# Nanobody mutations at a helical site on a NifU C-terminal domain

A target aspartate, hydrogen-bonded to the backbone of the binder's CDR2 loop, marks this site on a bacterial NIF system FeS cluster assembly NifU C-terminal domain-containing protein. The binder is a 121-residue nanobody. All structures and binding effects here are computed, not measured.

Target sequence: MKPVMSEKAQLVAEDVAPEDREIADQIKDLLETRVRPAVAGDGGDIIFRGFRDGVVTLKMQGSCAGCPSSTATLKHGIENLLKHYIPEVQSVTQAA

Starting nanobody: QVQLQESGGGLVQAGGSLRLSCAASRSDVLLLSVNWYRQPPGMQRELVATIGLFRGISYADSVKGRFTISRDRARNTVYLQMNSLKPEDTGVYYCNAVALVPEDSPNIEYWGQGTQVTVSS

Folding the sequences together gives this model.
Amino acid sequence: MKPVMSEKAQLVAEDVAPEDREIADQIKDLLETRVRPAVAGDGGDIIFRGFRDGVVTLKMQGSCAGCPSSTATLKHGIENLLKHYIPEVQSVTQAA
Amino acid sequence: QVQLQESGGGLVQAGGSLRLSCAASRSDVLLLSVNWYRQPPGMQRELVATIGLFRGISYADSVKGRFTISRDRARNTVYLQMNSLKPEDTGVYYCNAVALVPEDSPNIEYWGQGTQVTVSS
């Protein structure tokens, strides 16, 4: 019997070099524990998509997907948080 | 340590105006949703206005049309413009926010210390 597919459907390939997997795990932990709970109250969510060359890629979800100024503000706040804990992080960008 | 700082309270005549400000003590803090509460003398704290980063704005029925909440992203500050003030608006006004704070703590919710607003008749 195949396992429950809804959980497996979230195993989309991430853009992370093998040597950066520990860093990516630290990034994901901060996103899960600090960022996602904070943005959920504002009707949003974020998904980790990758980490390459110091750039964290996130997908923004929620009712304000088409609000560029608010998205830029959130990216800078996440950037500040991640850079505080993880020296390898240089910037955050939004996936298409 | 992050603290929310309210300012702009004071004594004003009925029909007058005040503008309250709520700001984080550090520039590396992102305020997401921000709420203004007030506590009238001898009463429980009540929600007055809310502004989200993505969600819109909402107001308590008692202040609609008189109060305006706004955000200045450059100054990382939220304002409550209070017009046509009534004696019933008297109380301590508190800022409450969900925020991203670069510190080793799971806390995401923060409160200010409050600012007194007194509206005389």
């Amino acid at each position: 019997m195949k396992p429950v597919m809804s959980e497996k459907a979230q195993l989309v390939a991430e853009d992370v070099a093998p040597e950066d997997r520990e860093i990516a795990d630290q990034i994901k932990d901060l996103l899960e524990t600090r960022v996602r709970p904070a943005v959920a109250g504002d009707g949003g969510d974020i998904i980790f998509r990758g980490f390459r060359d110091g750039v964290v890629t996130l997908k923004m979800q929620g009712s304000c997907a088409g609000c560029p100024s608010s998205t830029a503000t959130l990216k800078h706040g996440i950037e500040n948080l991640l850079k505080h804990y993880i020296p390898e992080v240089q910037s955050v960008t939004q996936a298409a | 340590q992050v603290q929310l700082q309210e300012s702009g309270g004071g004594l004003v005549q009925a029909g007058g105006s005040l503008r309250l400000s709520c700001a984080a003590s550090r520039s590396d803090v992102l305020l997401l949703s921000v709420n203004w509460y007030r506590q009238p003398p001898g009463m429980q704290r009540e929600l007055v206005a809310t502004i989200g980063l993505f969600r819109g704005i909402s107001y308590a029925d008692s202040v609609k049309g008189r109060f305006t909440i706004s955000r200045d992203r450059a100054r990382n500050t939220v304002y409550l413009q209070m017009n046509s003030l009534k004696p019933e608006d008297t109380g301590v006004y508190y800022c409450n926010a969900v925020a991203l704070v670069p510190e080793d703590s799971p806390n995401i919710e923060y409160w200010g210390q409050g600012t007194q607003v007194t509206v005389s008749s």

Numbering is sequential along each chain, not by antibody convention. In the starting complex, binder Leu53, Phe54 and Arg55 of CDR2 gather around that aspartate, Asp42. CDR1 lies against the target helices bearing Ala38 and Leu74, while CDR3 reaches target Arg34, His84 and Tyr85.

## Phe54Gly + Asp104Glu

In the Phe54Gly + Asp104Glu variant, predicted recognition of the target is poorer. Glycine keeps the backbone hydrogen bond to target Asp42 but gives up the ring's contacts, including target Cys64, Thr71 and Leu74. The CDR3 glutamate's backbone bonds to target Arg34 instead of Tyr85, and the binder shifts. Lost nonpolar burial is a plausible cause.

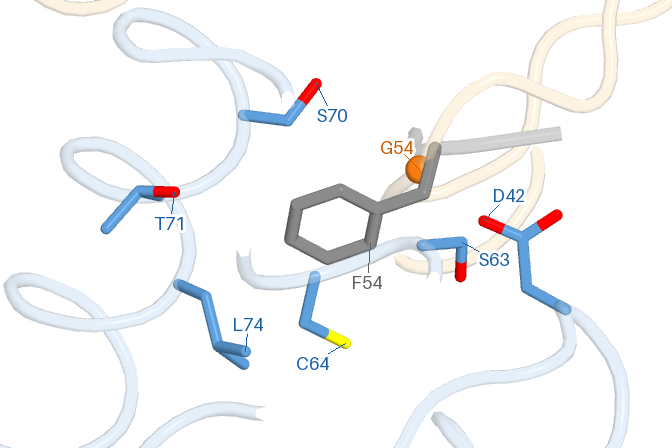
Phe54Gly is shown with the old side chain gray, the new residue orange, and target residues including Asp42, Cys64 and Leu74 blue. In every panel, a dashed line is a polar contact in that particular model; the discussion ignores those that don't recur across predictions.

## Leu32Asn + Pro102Glu + Ser105Thr

Carrying Leu32Asn + Pro102Glu + Ser105Thr, the binder forms a predicted interaction far weaker than that of the running best. No reliable complex emerges. Binder Leu32 originally rests on target Ala38 and Val39, and binder Pro102 on target Asn80, Leu81 and His84, so polar replacements may suit these patches poorly.

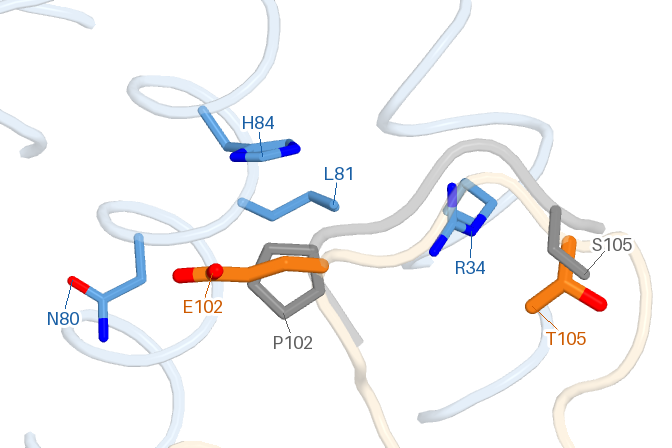
Pro102Glu and Ser105Thr appear with target Arg34, Asn80, Leu81 and His84.

## Asp28Glu + Leu53Asp + Pro102Gly

With Asp28Glu + Leu53Asp + Pro102Gly, predicted binding worsens sharply. Binder Asp53 loses leucine's contacts with target Thr73 and Leu74 and brings a probably repulsive negative charge near target Asp42. Binder Gly102 only grazes the helix that proline covers, and binder Glu28 makes no lasting contact.

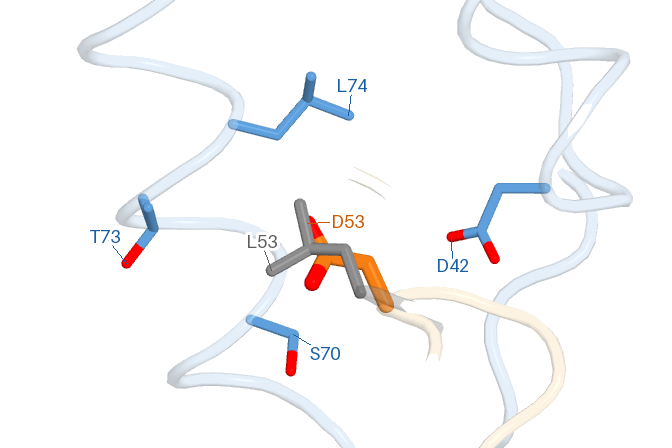
Leu53Asp appears with target Asp42, Ser70, Thr73 and Leu74.

## Leu30Asn + Phe54Tyr + Pro102Ser

Carrying Leu30Asn + Phe54Tyr + Pro102Ser, the binder is impaired in predicted binding relative to the running best. The CDR1 asparagine loses target Thr73 and Leu74, and the serine loses target Asn80 and Leu81. Tyrosine trades contacts with target Ser70 and Thr71 for Gly44 and Gly62. Each mutation adds polarity, and any could contribute.

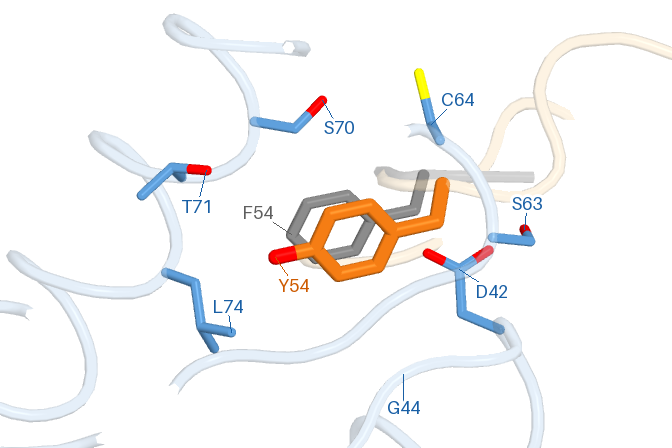
Phe54Tyr appears with target residues including Asp42, Gly44, Cys64 and Leu74.

## Leu31Phe + Ser33Thr

As a result of Leu31Phe + Ser33Thr, predicted affinity is gained, and both CDR1 mutations enter the running best. Binder Thr33 brushes target Gly41 and Asp42, where serine has no stable contact, while neither residue at binder position 31 engages the target consistently. Binder Asp104 now bonds to target His84 instead of Tyr85. These small changes do not clearly explain the gain.

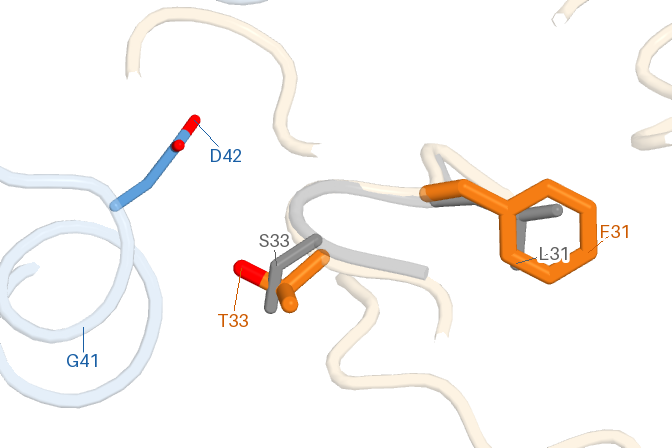
Ser33Thr and Leu31Phe appear with target Gly41 and Asp42.

## Val98Asp + Leu100Tyr + Ile108Pro

In the Val98Asp + Leu100Tyr + Ile108Pro variant, modelled recognition is much poorer, and the binder cannot be placed with confidence. The original aliphatic CDR3 residues cover a patch including target Val35, Pro37, Ala38 and Ile78. Charge, extra bulk or a restricted backbone could each disturb that fit.

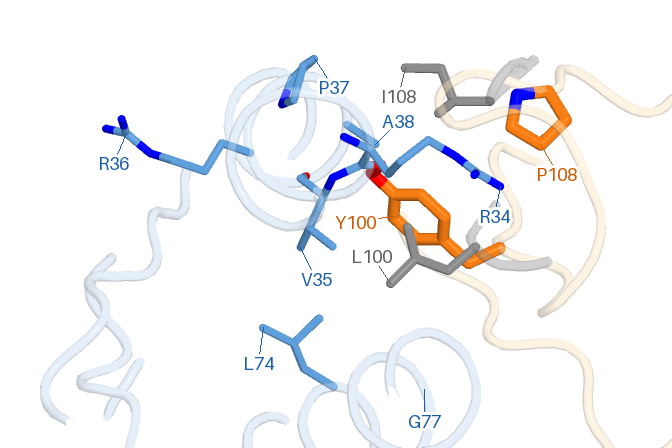
Leu100Tyr and Ile108Pro appear with target residues including Arg34, Val35, Pro37 and Ala38.

## Val101Tyr + Ile108Leu

Carrying Val101Tyr + Ile108Leu, the binder is expected to interact more weakly than the running best. Tyrosine keeps valine's backbone bond to target Arg34 but finds no surface for its ring. Leucine retains target Ala38 while losing Arg34 and Pro37, and binder Leu100 leaves target Ile78, suggesting a looser CDR3.

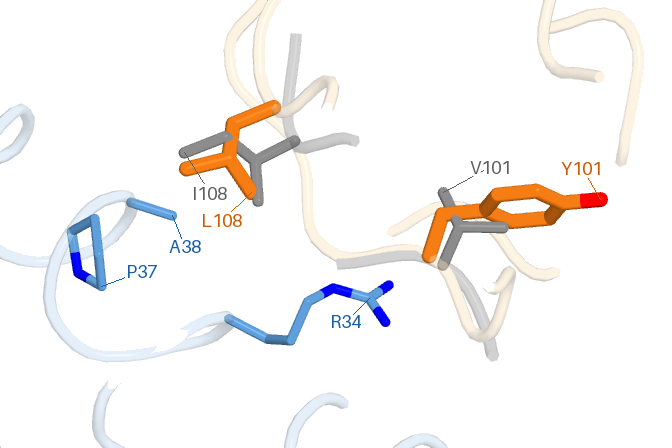
Ile108Leu and Val101Tyr appear with target Arg34, Pro37 and Ala38.

## Leu32Trp + Arg55Tyr + Ile108Val

With Leu32Trp + Arg55Tyr + Ile108Val, computed binding worsens greatly. Tryptophan reaches beyond leucine's contacts to target Val35 and Leu74. However, binder positions 53 and 55 lose their backbone bonds to target Asp42, and binder Val108 disengages. The large ring may wedge the interface apart, although its effect is not isolated.

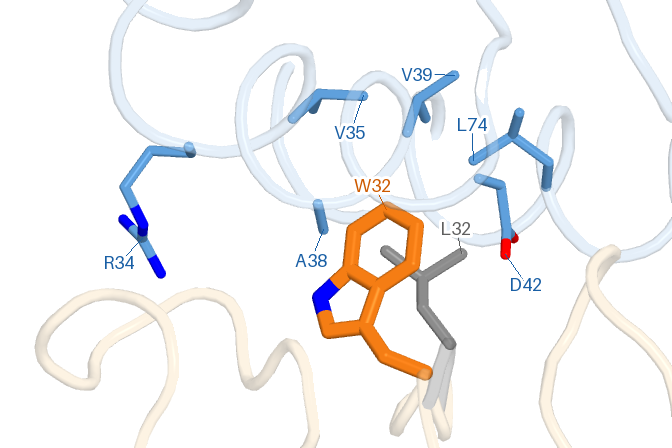
Leu32Trp appears with target residues including Val35, Ala38, Val39 and Leu74.

## Phe31Leu + Val101Pro + Pro102Thr

Carrying Phe31Leu + Val101Pro + Pro102Thr, the binder falls below the running best in predicted binding. Binder Pro101, which has no amide hydrogen and restricts the loop, lacks valine's backbone bond to target Arg34. Threonine only skims target His84, where proline sits closely. Binder position 31 still has no stable contact, so CDR3 is the likelier cause.

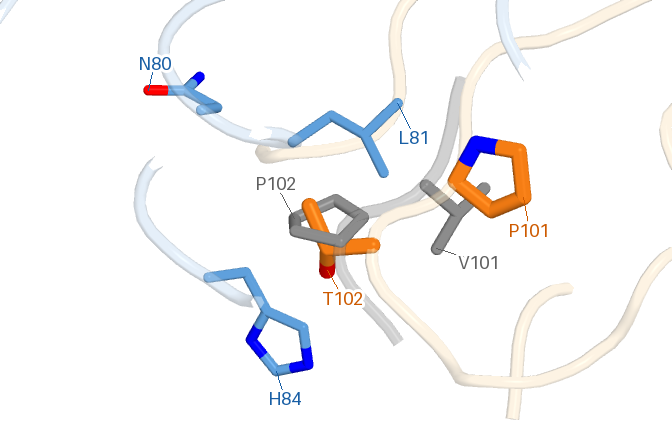
Pro102Thr and Val101Pro appear with target Asn80, Leu81 and His84.

## Asp28Thr + Glu103Asn + Asp104Val

As a result of Asp28Thr + Glu103Asn + Asp104Val, predicted affinity drops. Binder Asn103 adds hydrogen bonding to target Arg34, but binder positions 102 and 104 lose their bonds to target His84, and threonine loses a faint contact with target Asn80. The new bonding apparently fails to offset these losses or the removal of negative charge.

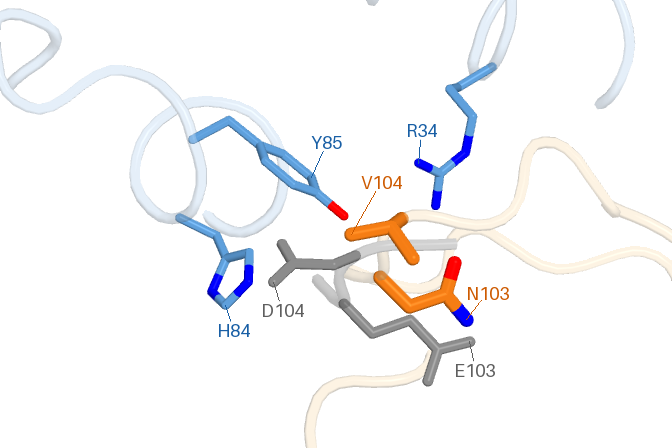
Glu103Asn and Asp104Val appear with target Arg34, His84 and Tyr85.

## Leu53Ile + Leu100Arg

In the Leu53Ile + Leu100Arg variant, predicted recognition is far poorer, with no dependable binding geometry. Arginine puts a charge where leucine meets target Val35 and Ile78. Isoleucine branches next to the backbone and may not reproduce leucine's fit against target Ser70, Thr73 and Leu74.

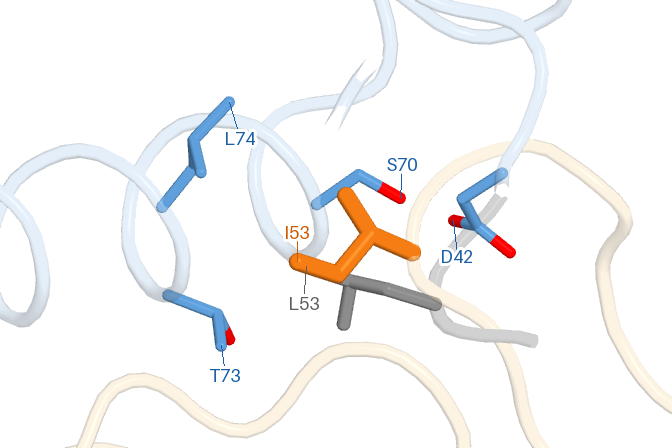
Leu53Ile appears with target Asp42, Ser70, Thr73 and Leu74.

## Thr33Ser + Phe54Leu

Carrying Thr33Ser + Phe54Leu, the binder forms a weaker modelled interaction than the running best. Leucine still touches target Asp42 and Cys64 but misses Ser70, Thr71 and Leu74, suggesting that this spot needs reach as well as hydrophobicity. Serine also gives up threonine's light contact with target Gly41 and Asp42.

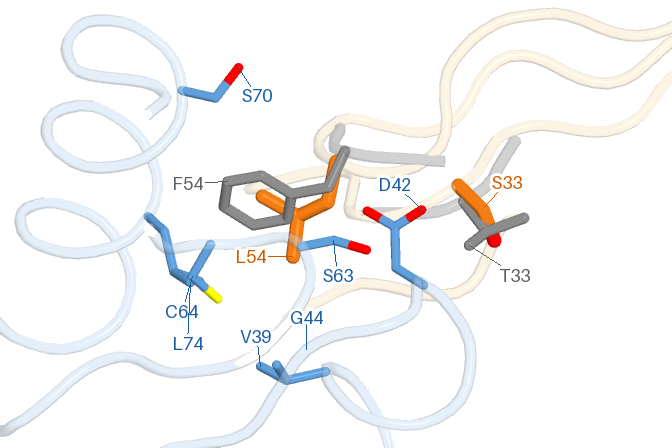
Phe54Leu and Thr33Ser appear with target residues including Asp42, Cys64, Ser70 and Leu74.

## Leu53Phe + Ile108Phe

With Leu53Phe + Ile108Phe, predicted binding worsens. Binder Phe53 covers the same residues as leucine but loses the backbone bond to target Ser70, and binder Phe108 loses contact with target Arg34. The rings seem to add bulk without finding new partners.

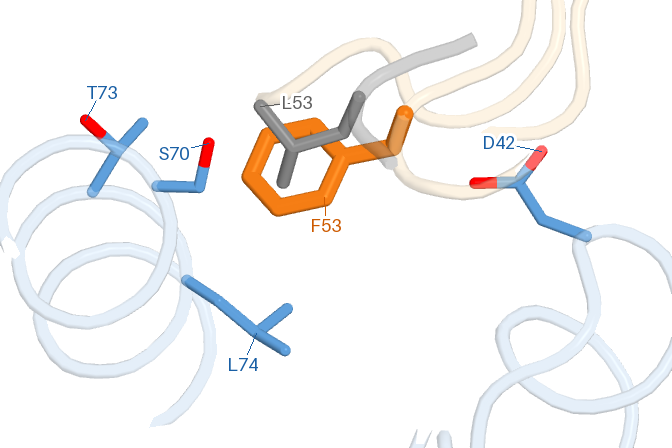
Leu53Phe appears with target Asp42, Ser70, Thr73 and Leu74.

## Val98Pro + Val101Tyr + Ile108Leu

Carrying Val98Pro + Val101Tyr + Ile108Leu, the binder is improved in predicted binding and becomes the running best. Tyrosine gives up valine's backbone bond to target Arg34, lies against target Leu81, His84 and Tyr85, and hydrogen-bonds to the Leu81 backbone. Proline keeps target Ala38, while leucine retains only target Arg34. Binder Phe31 takes over from binder Leu30 on target Thr73 and Leu74.

This variant differs from the unfavorable Val101Tyr + Ile108Leu only by Val98Pro, so proline makes the difference in this background. It probably shapes CDR3 so that the tyrosine ring can settle on the target.

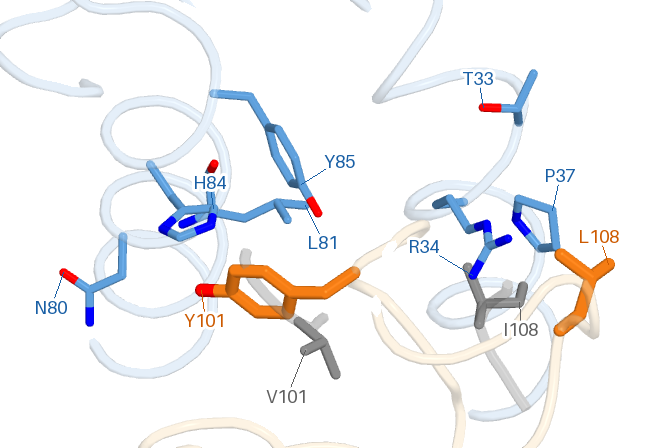
Val101Tyr and Ile108Leu appear with target residues including Arg34, Leu81, His84 and Tyr85, with the old binder overlaid on the new pose.

## Thr33Leu + Tyr101Pro + Pro106Lys

As a result of Thr33Leu + Tyr101Pro + Pro106Lys, much predicted affinity is lost. Leucine touches target Asp42 but cannot supply the hydrogen bond that threonine now makes there. Proline removes the ring seated on target Leu81, His84 and Tyr85. Binder position 106 only grazes target Arg34 before and after, so the other mutations probably matter more.

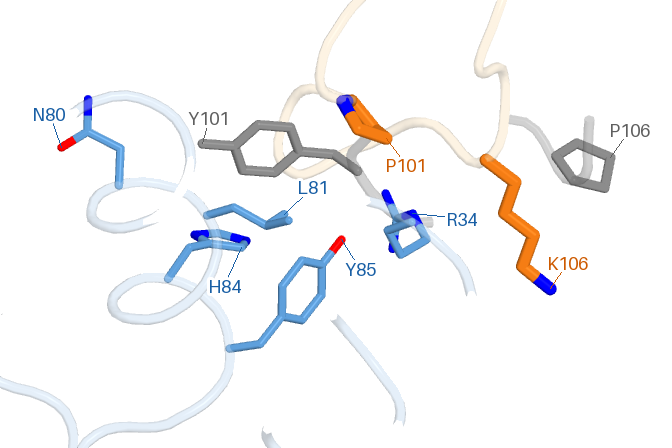
Tyr101Pro and Pro106Lys appear with target Arg34, Asn80, Leu81, His84 and Tyr85.

## Thr33Val + Pro102Val

In the Thr33Val + Pro102Val variant, computed recognition is much poorer. Binder Val33 resembles threonine in shape but lacks the hydroxyl for bonding to target Asp42. Binder Val102 loses proline's contacts with target Leu30, Arg34 and Tyr85, and binder Phe31 leaves target Thr73 and Leu74. Either mutation could be responsible.

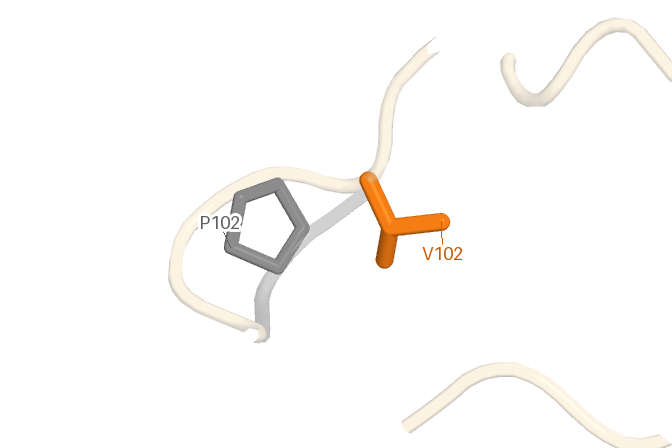
Pro102Val appears with the old binder overlaid on the new pose and no target residue near enough to draw.

## Leu53Thr + Ala99Leu

Carrying Leu53Thr + Ala99Leu, the binder forms a far weaker predicted interaction than the running best, and its placement is uncertain. Threonine offers less nonpolar surface to target Thr73 and Leu74. The new leucine may crowd CDR3 where alanine's backbone bonds to target Arg34.

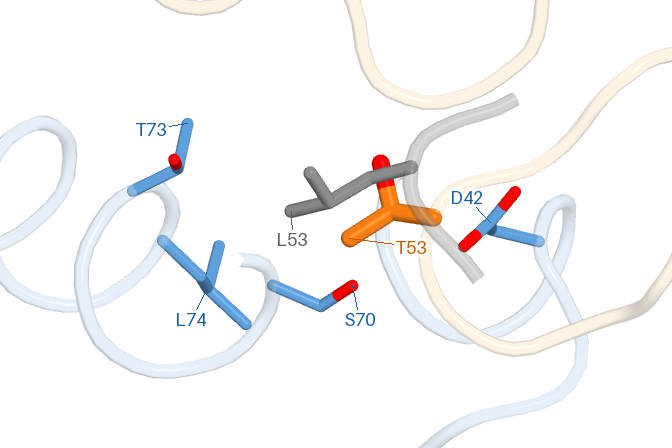
Leu53Thr appears with target Asp42, Ser70, Thr73 and Leu74.

## Leu53Ala + Tyr101Pro

With Leu53Ala + Tyr101Pro, predicted binding worsens severely, and no convincing complex forms. Alanine shortens the side chain facing target Ser70, Thr73 and Leu74, while proline removes the ring facing target Leu81, His84 and Tyr85. CDR2 and CDR3 probably loosen together.

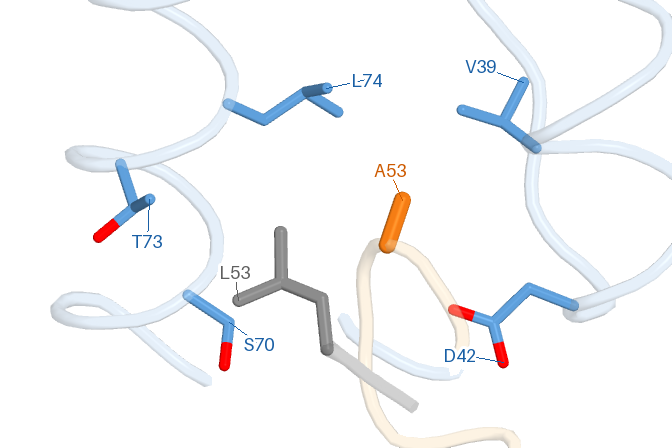
Leu53Ala appears with target Val39, Asp42, Ser70, Thr73 and Leu74.

## Leu31Phe + Ser33Thr + Val98Pro + Val101Tyr + Ile108Leu

The overall best design carries these five mutations. Its predicted binding is far better than that of the starting nanobody, and its interface is modelled with confidence.

Final nanobody: QVQLQESGGGLVQAGGSLRLSCAASRSDVLFLTVNWYRQPPGMQRELVATIGLFRGISYADSVKGRFTISRDRARNTVYLQMNSLKPEDTGVYYCNAPALYPEDSPNLEYWGQGTQVTVSS

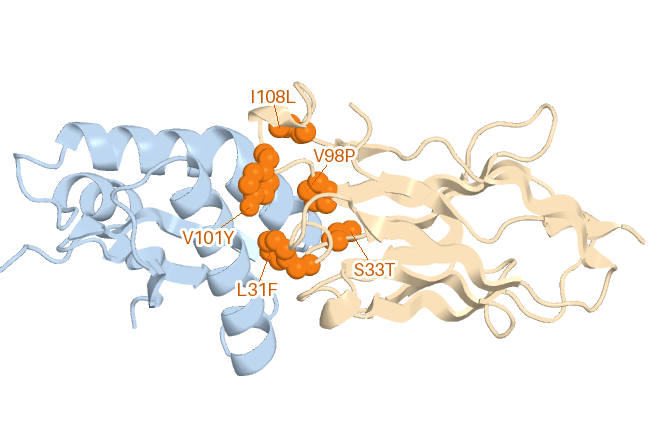
The final complex shows the target in pale blue and the binder in pale orange, with side chains that differ from the start as orange spheres.

The predictions favor a CDR2 whose backbone bonds to target Asp42, supported by a hydroxyl at binder position 33. They favor binder Leu53 and Phe54 against the surface around target Leu74, with binder Phe31 alongside and binder Leu32 over target Ala38 and Val39. In CDR3, they favor binder Pro98 together with Tyr101 and Pro102, in a loop that seats the aromatic ring on target Leu81, His84 and Tyr85 and offers backbone hydrogen bonds to target Arg34.

Because the mutations come in groups, most single-position preferences remain inferences. Still, every variant replacing binder Leu53, Phe54 or Pro102 fares worse. The predictions also argue against a negative charge beside target Asp42, polar or charged side chains on the nonpolar helical patches, and added bulk that costs CDR2 its backbone hydrogen bonds.